# Tuning a nanobody against a bacterial thioesterase-like protein

The target is a bacterial fluoroacetyl-CoA-specific thioesterase-like domain-containing protein: MLNTPKIQVNSSLTIQRKVTEEDTALNYGSGKLEKLFATPKLVALMIEVSVKLIDDKLPEGFITVGKMAEVVHEKPTILGQTVSIKVEVKRFDGNKILLDMVAFDEVGIIGRGTHERIIVNKKALLERANKRAEKLANKDF

The starting binder is a 112-residue nanobody: EVQLVESGGGLVQAGGSLRLSCVASGITVRSSFLAWYRQPPGNERDWVATILDDGTGYADSVKGRFTVSRDNAKNTLYLQMNSLEPEDTATYYCWDYNNGIWGQGTLVTVSS

The two are predicted to dock like this:
């Protein structure tokens, strides 16, 4: 697989996505906006690009999880336009990766953000999540 | 300047054991994302083992035989290799993910 994995500061990835009906504000939030690209979907795409930039460079059994995302959705984008999401590694300290994110539509910049991801052992994470869920199964009525 | 210096390699018979050391300078092993890789003769470098605070990871080929650990006081990463097989013959490298830096490597030869 990847034998010399490098997650370098200033490396970046841009992915394009056409805005479809499922991506619109009608399906998120208030449900009252006309067919405009939804802020939650913008955030989801930014996170998706972040994972694609990083996780395939990690050793087997390790992944990243999101710790924080701060996103400003500055401009509305109408259904059917193409959005471009660019993510760039700004800092990599220990198991922590800080990313800058910018989104464009066909007119210009529509949003910006920062995102912090944490490298974790996947098995350990799933075990912690399962132990939390087991507390519900052990409760008596 | 970040430097990683591996040692402890050598010739060993199958079934034997070796402990490799990676002494770091310019970084703190406790707060760094470090790993062991190995390069068999004529092949690419393969991941062997990684250590983080929440757990360790091992390549399937070495699980149960190899153990990665740290000594923060000596600023050193270790690889304990037990039940060595001829397929473990390789140059072993310490890798610093944070800075993208390799050590010089230490050769392990396992004879049958």
């Amino acid at each position: 697989m990847l034998n010399t994995p490098k997650i370098q500061v200033n490396s970046s990835l841009t992915i394009q996505r056409k805005v479809t009906e499922e991506d619109t504000a009608l399906n998120y939030g208030s449900g009252k906006l006309e067919k405009l690209f939804a802020t939650p979907k913008l955030v989801a795409l930014m996170i998706e690009v972040s994972v694609k930039l990083i996780d395939d460079k990690l050793p087997e059994g390790f992944i990243t999880v999101g710790k924080m995302a701060e996103v400003v959705h500055e401009k509305p984008t109408i259904l059917g336009q193409t959005v471009s999401i660019k993510v760039e590694v700004k800092r990599f300290d220990g198991n922590k990766i800080l990313l800058d994110m910018v989104a464009f539509d066909e007119v210009g910049i529509i949003g910006r953000g920062t995102h912090e991801r944490i490298i974790v052992n996947k098995k350990a994470l799933l075990e912690r999540a399962n132990k939390r869920a087991e507390k519900l199964a052990n409760k008596d009525f | 300047e970040v430097q990683l210096v591996e040692s402890g390699g050598g010739l060993v018979q199958a079934g034997g054991s070796l402990r490799l050391s990676c002494v770091a300078s310019g970084i703190t092993v406790r707060s760094s994302f470090l790993a062991w890789y190995r390069q068999p003769p004529g092949n690419e470098r393969d991941w062997v083992a990684t250590i983080l605070d929440d757990g360790t990871g091992y390549a399937d080929s070495v699980k149960g035989r190899f153990t990665v650990s740290r000594d923060n006081a000596k600023n050193t990463l270790y690889l304990q290799m037990n039940s060595l097989e001829p397929e473990d013959t390789a140059t072993y490298y310490c890798w610093d993910y944070n800075n993208g830096i390799w050590g010089q490597g230490t050769l392990v030869t396992v004879s049958s």

The site combines hydrophobic strand residues (target Phe62, Phe92 and Ile119) with loops carrying target Pro5, Pro59 and Gly94. The nanobody meets it with its framework and all three binding loops, CDR1 to CDR3.

The structures and binding effects described here may be plausible, but all are computed, not measured. Numbering runs sequentially along each chain, without an antibody scheme, and residues belong to the binder unless marked as the target's.

## Design 1: G57S/N98D

Q: What do serine in CDR2 and aspartate in CDR3 do?

A: Predicted affinity falls sharply, so the start remains the working design. Gly57 only grazes the target, while Asn98 hydrogen-bonds to the backbone of target Gly94. Aspartate's side chain cannot donate a hydrogen bond, which may matter, but the variant has no reliable pose to inspect.

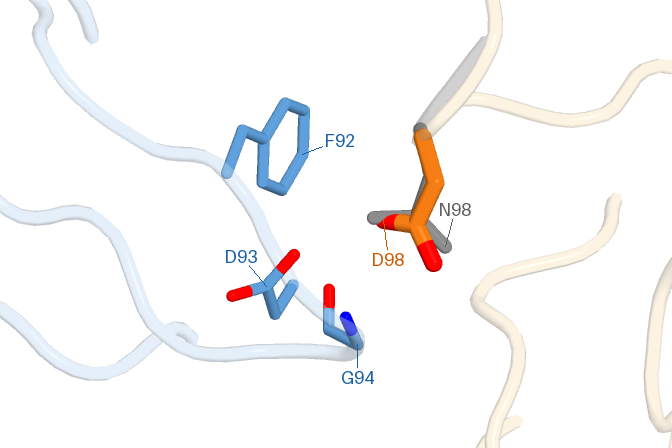
N98D overlaid on the earlier pose near target Gly94, with the old side chain gray, the new orange and target residues blue. Only one of the repeated predictions is pictured each time, with dashes for its possible hydrogen bonds; the text counts only contacts that most of the models share.

## Design 2: G57R/Y97F

Q: How about arginine at 57, with phenylalanine in CDR3?

A: The calculation strongly disfavors the pair. Tyr97 rests against target Pro5, Pro59 and Phe92, and the variant cannot be placed confidently. Either the missing hydroxyl or the bulk replacing glycine could be responsible.

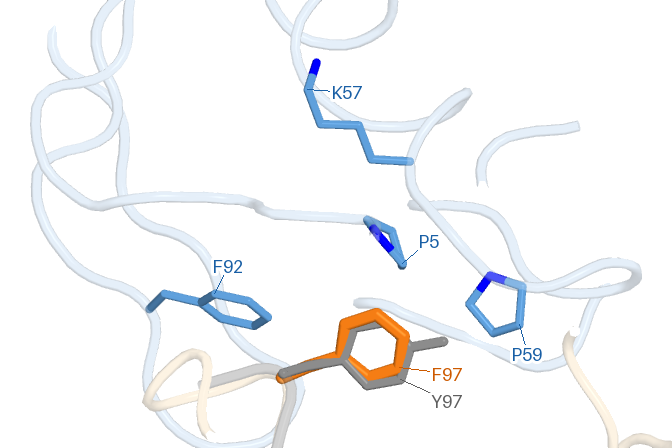
Y97F overlaid on the earlier pose, beside target Pro5, Pro59 and Phe92.

## Design 3: D53Y/G55S

Q: What if CDR2 takes a tyrosine and a serine?

A: This design is predicted to bind more tightly and becomes the working design. Asp53 has no steady partner, whereas Tyr53 lies against target Asn95. Ser55 meets target Phe62, which glycine only brushes.

Nearby, Leu52 trades target Phe62 for target Asn95, and Asp54 loses its hydrogen bond to target Asn121 and salt bridge with target Arg128. The new packing seems to outweigh those losses, though neither change can be credited alone.

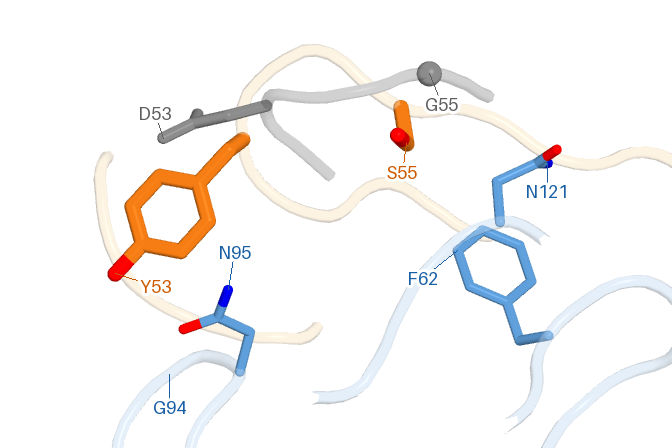
D53Y/G55S with target Phe62, Asn95 and Asn121.

## Design 4: F33M/G100S

Q: How do methionine in CDR1 and serine in CDR3 fare?

A: Predicted affinity rises, and both changes join the working design. Phe33 touches target Leu58, Pro59, Phe92 and Ile119, of which Met33 keeps Pro59 and Ile119. Ser100 settles against target Lys6, which glycine hardly reaches. A flexible hydrophobic chain may fit better than a rigid ring, or the serine may supply the gain.

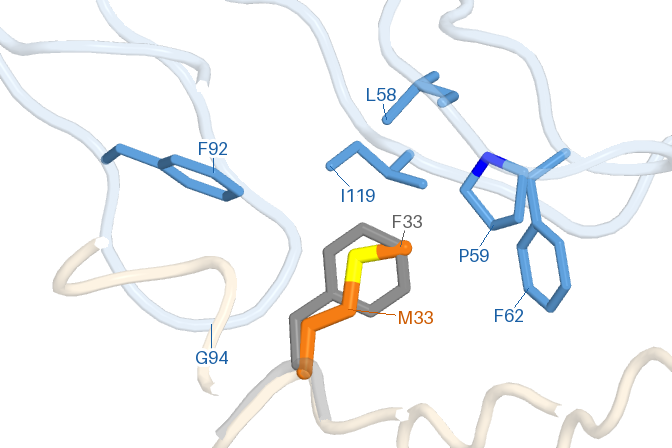
F33M among target Leu58, Pro59, Phe92 and Ile119.

## Design 5: T50F/S55G

Q: What follows from phenylalanine at 50 and a return to glycine at 55 in CDR2?

A: The pair underperforms badly in silico. Thr50 sits against target Pro59 and Phe62, and Ser55 also touches the latter. No dependable pose emerges. Since the starting design accommodates Gly55, crowding by the new ring is the likelier cause.

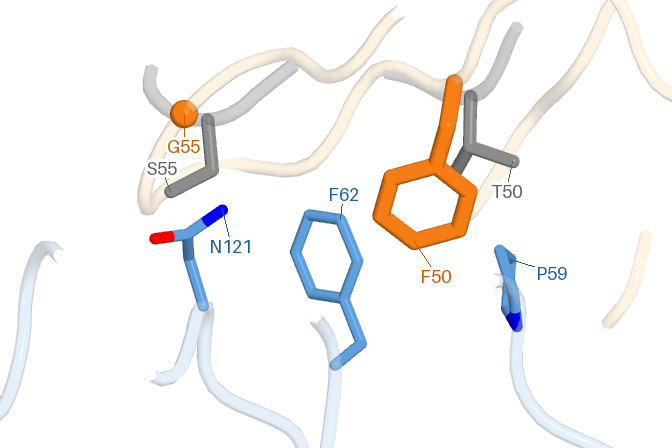
T50F/S55G with target Pro59, Phe62 and Asn121.

## Design 6: W95I/N98H

Q: How does CDR3 respond to isoleucine and histidine?

A: The predicted effect is strongly negative. Trp95 leans on target Pro5, but the smaller Ile95 finds no lasting contact. His98 preserves asparagine's packing against target Phe92 and hydrogen bond to target Gly94, which points toward the missing tryptophan.

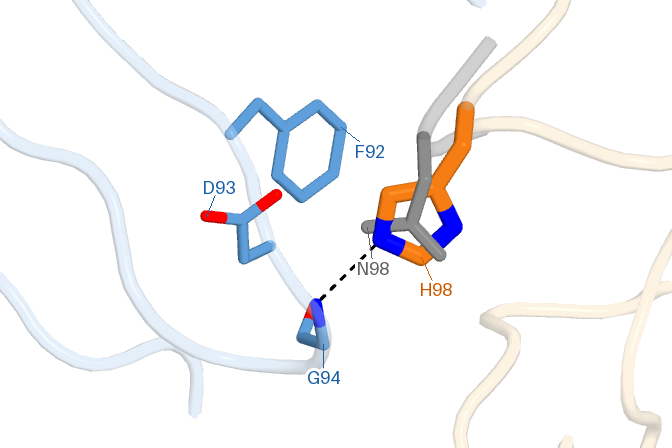
N98H beside target Phe92, Asp93 and Gly94.

## Design 7: Y53V/G57I

Q: What do two branched hydrophobic residues do in CDR2?

A: The design is predicted to bind much more weakly. Ile57 gains packing against target Gly61 and Phe62, but Val53 gives up target Asn95 and Ser55 leaves target Phe62. Replacing glycine may distort the loop.

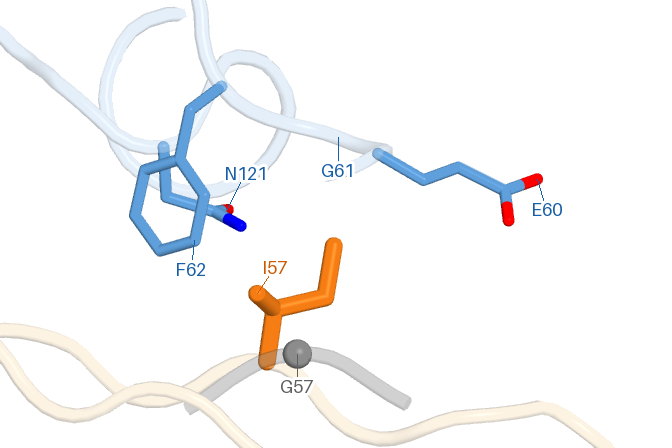
G57I near target Glu60, Gly61 and Phe62.

## Design 8: L52W/Y97R

Q: And tryptophan in CDR2 with arginine in CDR3?

A: Predicted affinity falls steeply. In the working design, Leu52 fits against target Asn95 and Ile119, and Tyr97 against target Pro59 and Phe92. The variant's placement is uncertain, but extra bulk at 52 and a charge facing nonpolar residues are both plausible problems.

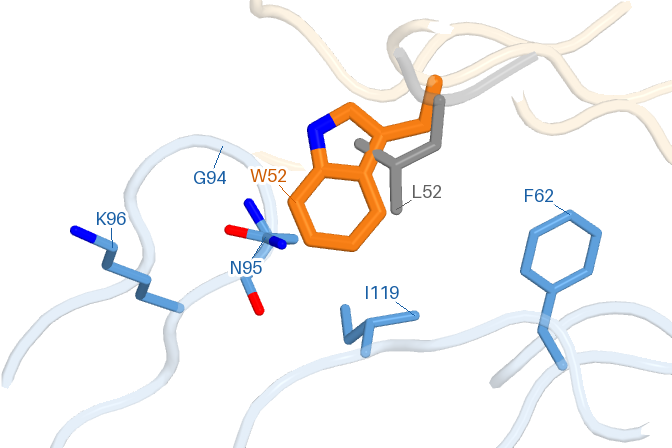
L52W overlaid on the earlier pose, near target Asn95 and Ile119.

## Design 9: M33Q/L52W

Q: What if that tryptophan comes with glutamine in CDR1?

A: This is heavily disfavored by the calculation, with no trustworthy pose. Met33 and Leu52 both touch target Ile119, so making one polar and the other larger may spoil a shared hydrophobic patch.

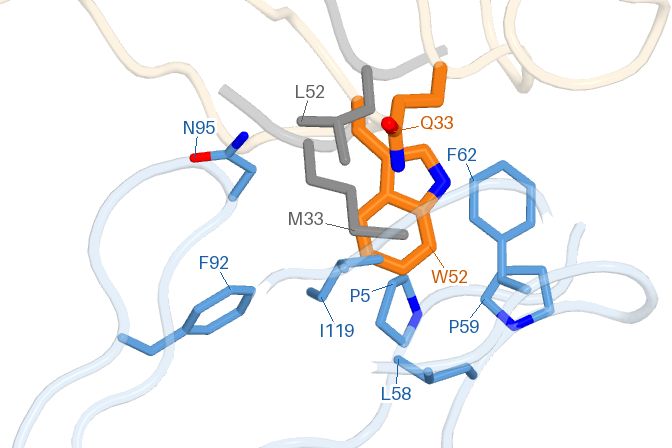
M33Q/L52W with target Pro59, Asn95 and Ile119.

## Design 10: L52Y/N98V

Q: How does tyrosine at 52 fare alongside valine at 98?

A: Binding is predicted to be far weaker, and the geometry is unresolved. Tyrosine may crowd leucine's place beside target Ile119, while valine lacks the amide that suits Asn98 to the backbone of target Gly94.

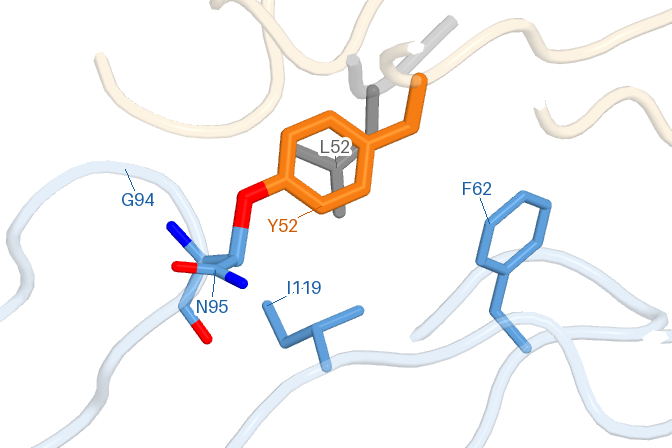
L52Y near target Phe62, Asn95 and Ile119.

## Design 11: L52W/Y97M

Q: What happens when Trp52 is paired with methionine at 97?

A: The design greatly underperforms in silico. Methionine could in principle suit Tyr97's nonpolar partners, target Pro59 and Phe92, yet no convincing pose appears. Charge at 97 therefore cannot be the whole story behind the Trp52 results.

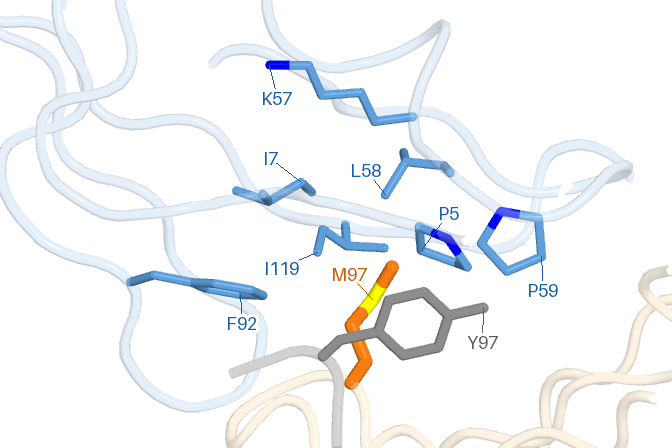
Y97M among target Pro5, Pro59 and Phe92.

## Design 12: Y97W/S100Y

Q: What do larger aromatic side chains do in CDR3?

A: The predicted effect is large and negative. Trp97 keeps tyrosine's partners and adds target Pro5. Tyr100 reaches beyond target Lys6 to target Ile7 and Gln8, hydrogen-bonding to the isoleucine's backbone. Although Ser55 loses target Phe62, the contacts mostly grow and do not explain the result.

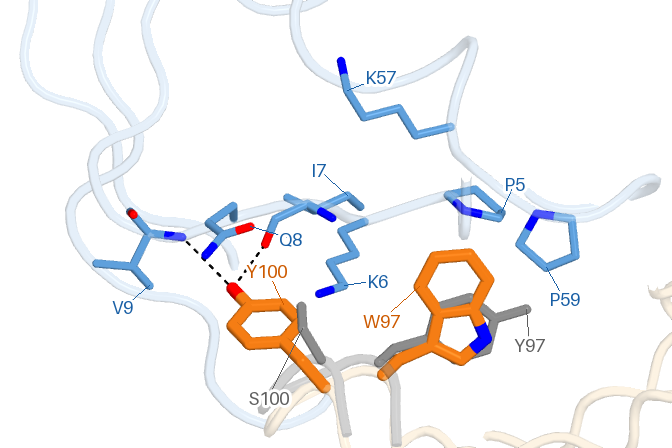
Y97W/S100Y with target Pro5, Lys6, Ile7, Gln8 and Pro59.

## Design 13: Y97P/N98D

Q: How about proline and aspartate side by side in CDR3?

A: Predicted affinity drops a long way, and no pose is credible. Tyr97 and Asn98 both cover target Phe92. Proline removes the aromatic ring and constrains the backbone, while aspartate adds a charge, so either could disrupt this patch.

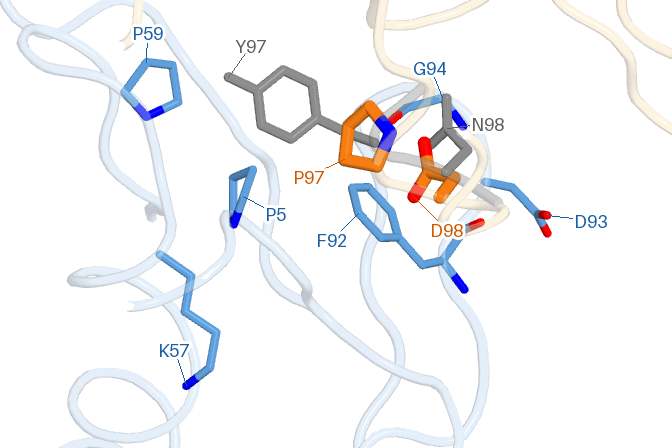
Y97P/N98D overlaid on the earlier pose, near target Pro59, Phe92 and Gly94.

## Design 14: G57I/Y97L

Q: What comes of isoleucine at 57 with leucine at 97?

A: The calculation strongly disfavors them and leaves the pose uncertain. Leucine may not reproduce tyrosine's flat face against target Pro59 and Phe92. However, Gly57, which skims target Phe62, has also fared poorly in every replacement so far.

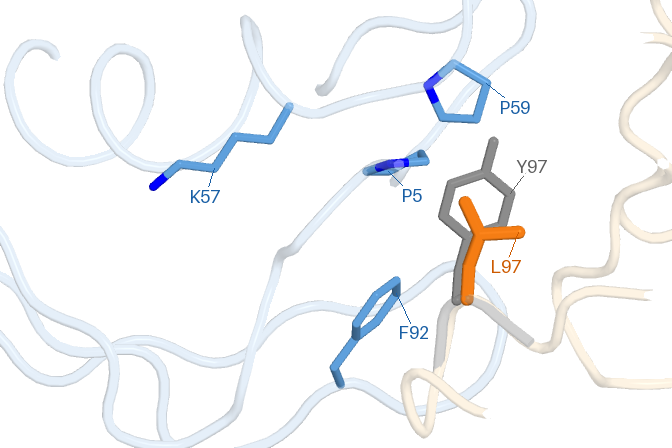
Y97L beside target Pro5, Pro59 and Phe92.

## Design 15: L52W/Y53R

Q: What if tryptophan and arginine are neighbors in CDR2?

A: Much weaker binding is predicted, without a reliable pose. Both replaced residues rest against target Asn95. Trp52 has now fared poorly with four different companions, suggesting limited room, though it is never tested alone.

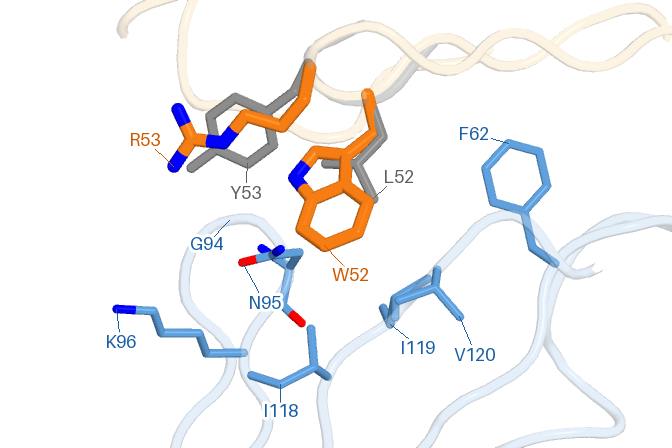
L52W/Y53R overlaid on the earlier pose, near target Asn95 and Ile119.

## Design 16: Y53D/S100T

Q: What does restoring Asp53 do, together with threonine at 100?

A: Predicted affinity falls, plainly but less steeply. Asp53 hydrogen-bonds to target Asn95 in place of tyrosine's packing, Thr100 only skims target Lys6, and Ser55 loses target Phe62. The new bond apparently does not repay the lost packing.

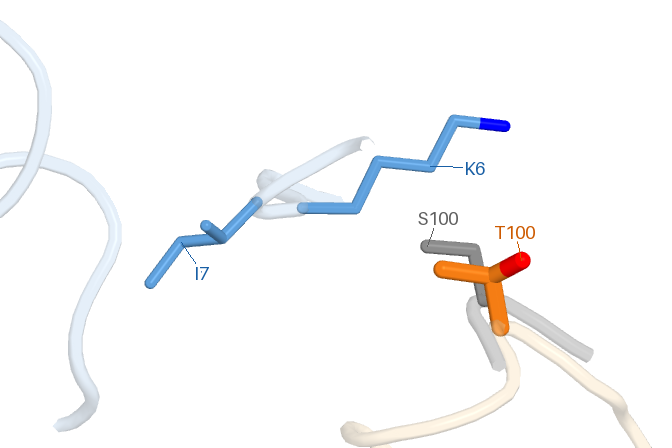
S100T beside target Lys6 and Ile7.

## Design 17: S55D/T56R

Q: How does CDR2 take a pair of opposite charges?

A: Predicted affinity is essentially unchanged, so the working design stays. Where Ser55 touches target Phe62, Asp55 hydrogen-bonds to the backbone of target Asn121 and forms a salt bridge with target Arg128. Arg56 bonds to that asparagine through its own backbone, where Thr56 only brushes it. The cost of shedding water may offset these polar gains.

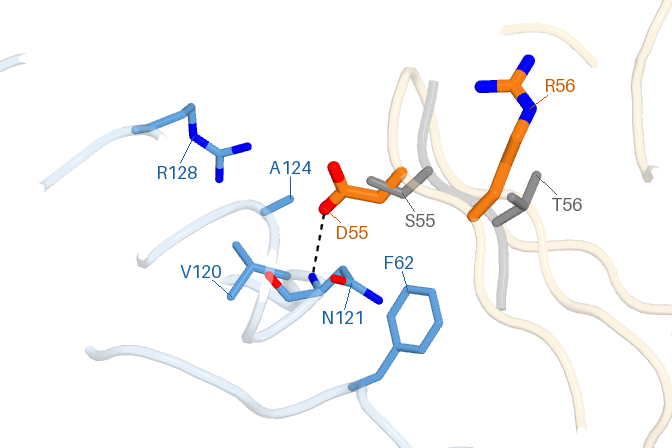
S55D/T56R with target Phe62, Asn121 and Arg128.

## Design 18: Y53Q/N98Y

Q: What about glutamine at 53 and tyrosine at 98?

A: The pair underperforms by a wide margin in silico. Gln53 scarcely reaches target Asn95, and Tyr98 keeps target Phe92 but loses the hydrogen bond to target Gly94. Either loss could account for the drop.

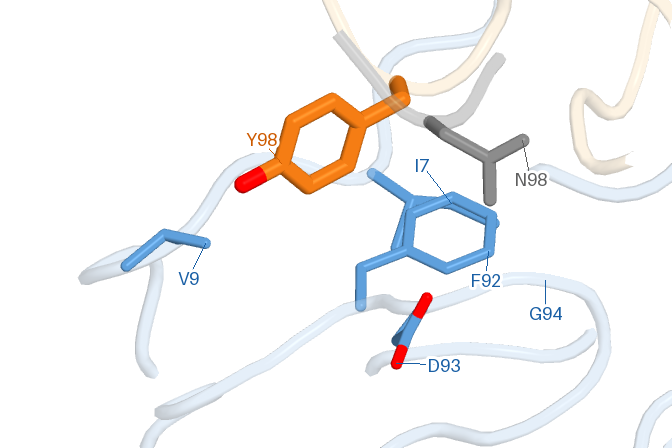
N98Y near target Phe92, Asp93 and Gly94.

## The resulting design: F33M/D53Y/G55S/G100S

The best design overall carries the changes from designs 3 and 4: EVQLVESGGGLVQAGGSLRLSCVASGITVRSSMLAWYRQPPGNERDWVATILYDSTGYADSVKGRFTVSRDNAKNTLYLQMNSLEPEDTATYYCWDYNNSIWGQGTLVTVSS

It is predicted to bind much more tightly than the start, with moderate confidence in the modelled interface.

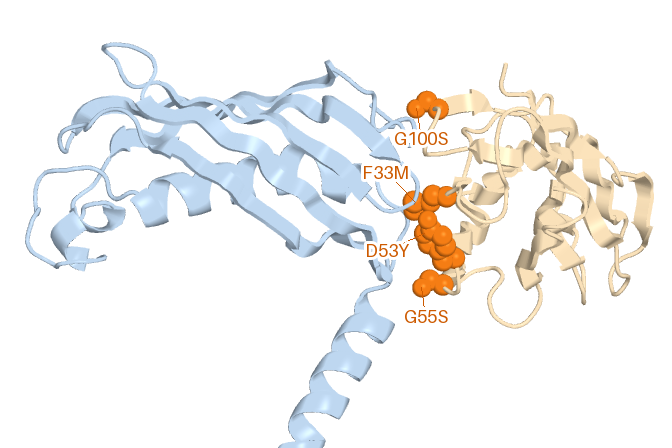
The final complex, with the target pale blue, the binder pale orange and the F33M/D53Y/G55S/G100S side chains as orange spheres.

## What this target wants from a binder

The predictions favor closely fitted hydrophobic packing: Met33 and Leu52 against target Ile119, Trp95 against target Pro5, and Tyr97 across target Pro59 and Phe92. Framework Tyr37 and Trp47 also meet those prolines, though neither is varied.

Around that core, they favor an aromatic ring at 53 for target Asn95 and a hydrogen-bonding residue such as Asn98 for the backbone of target Gly94. Small residues suit positions 50, 55 and 57 near target Phe62, and position 100 beside target Lys6. The Asp55/Arg56 pair is tolerated without a predicted gain.

The calculations argue against large rings at 50 or 52, replacing Gly57 or Tyr97, and shrinking Trp95. Because every change comes in a pair, these preferences remain inferences. Added contacts alone are a poor guide here: the favored designs keep the core hydrophobic and add modest packing at its edges.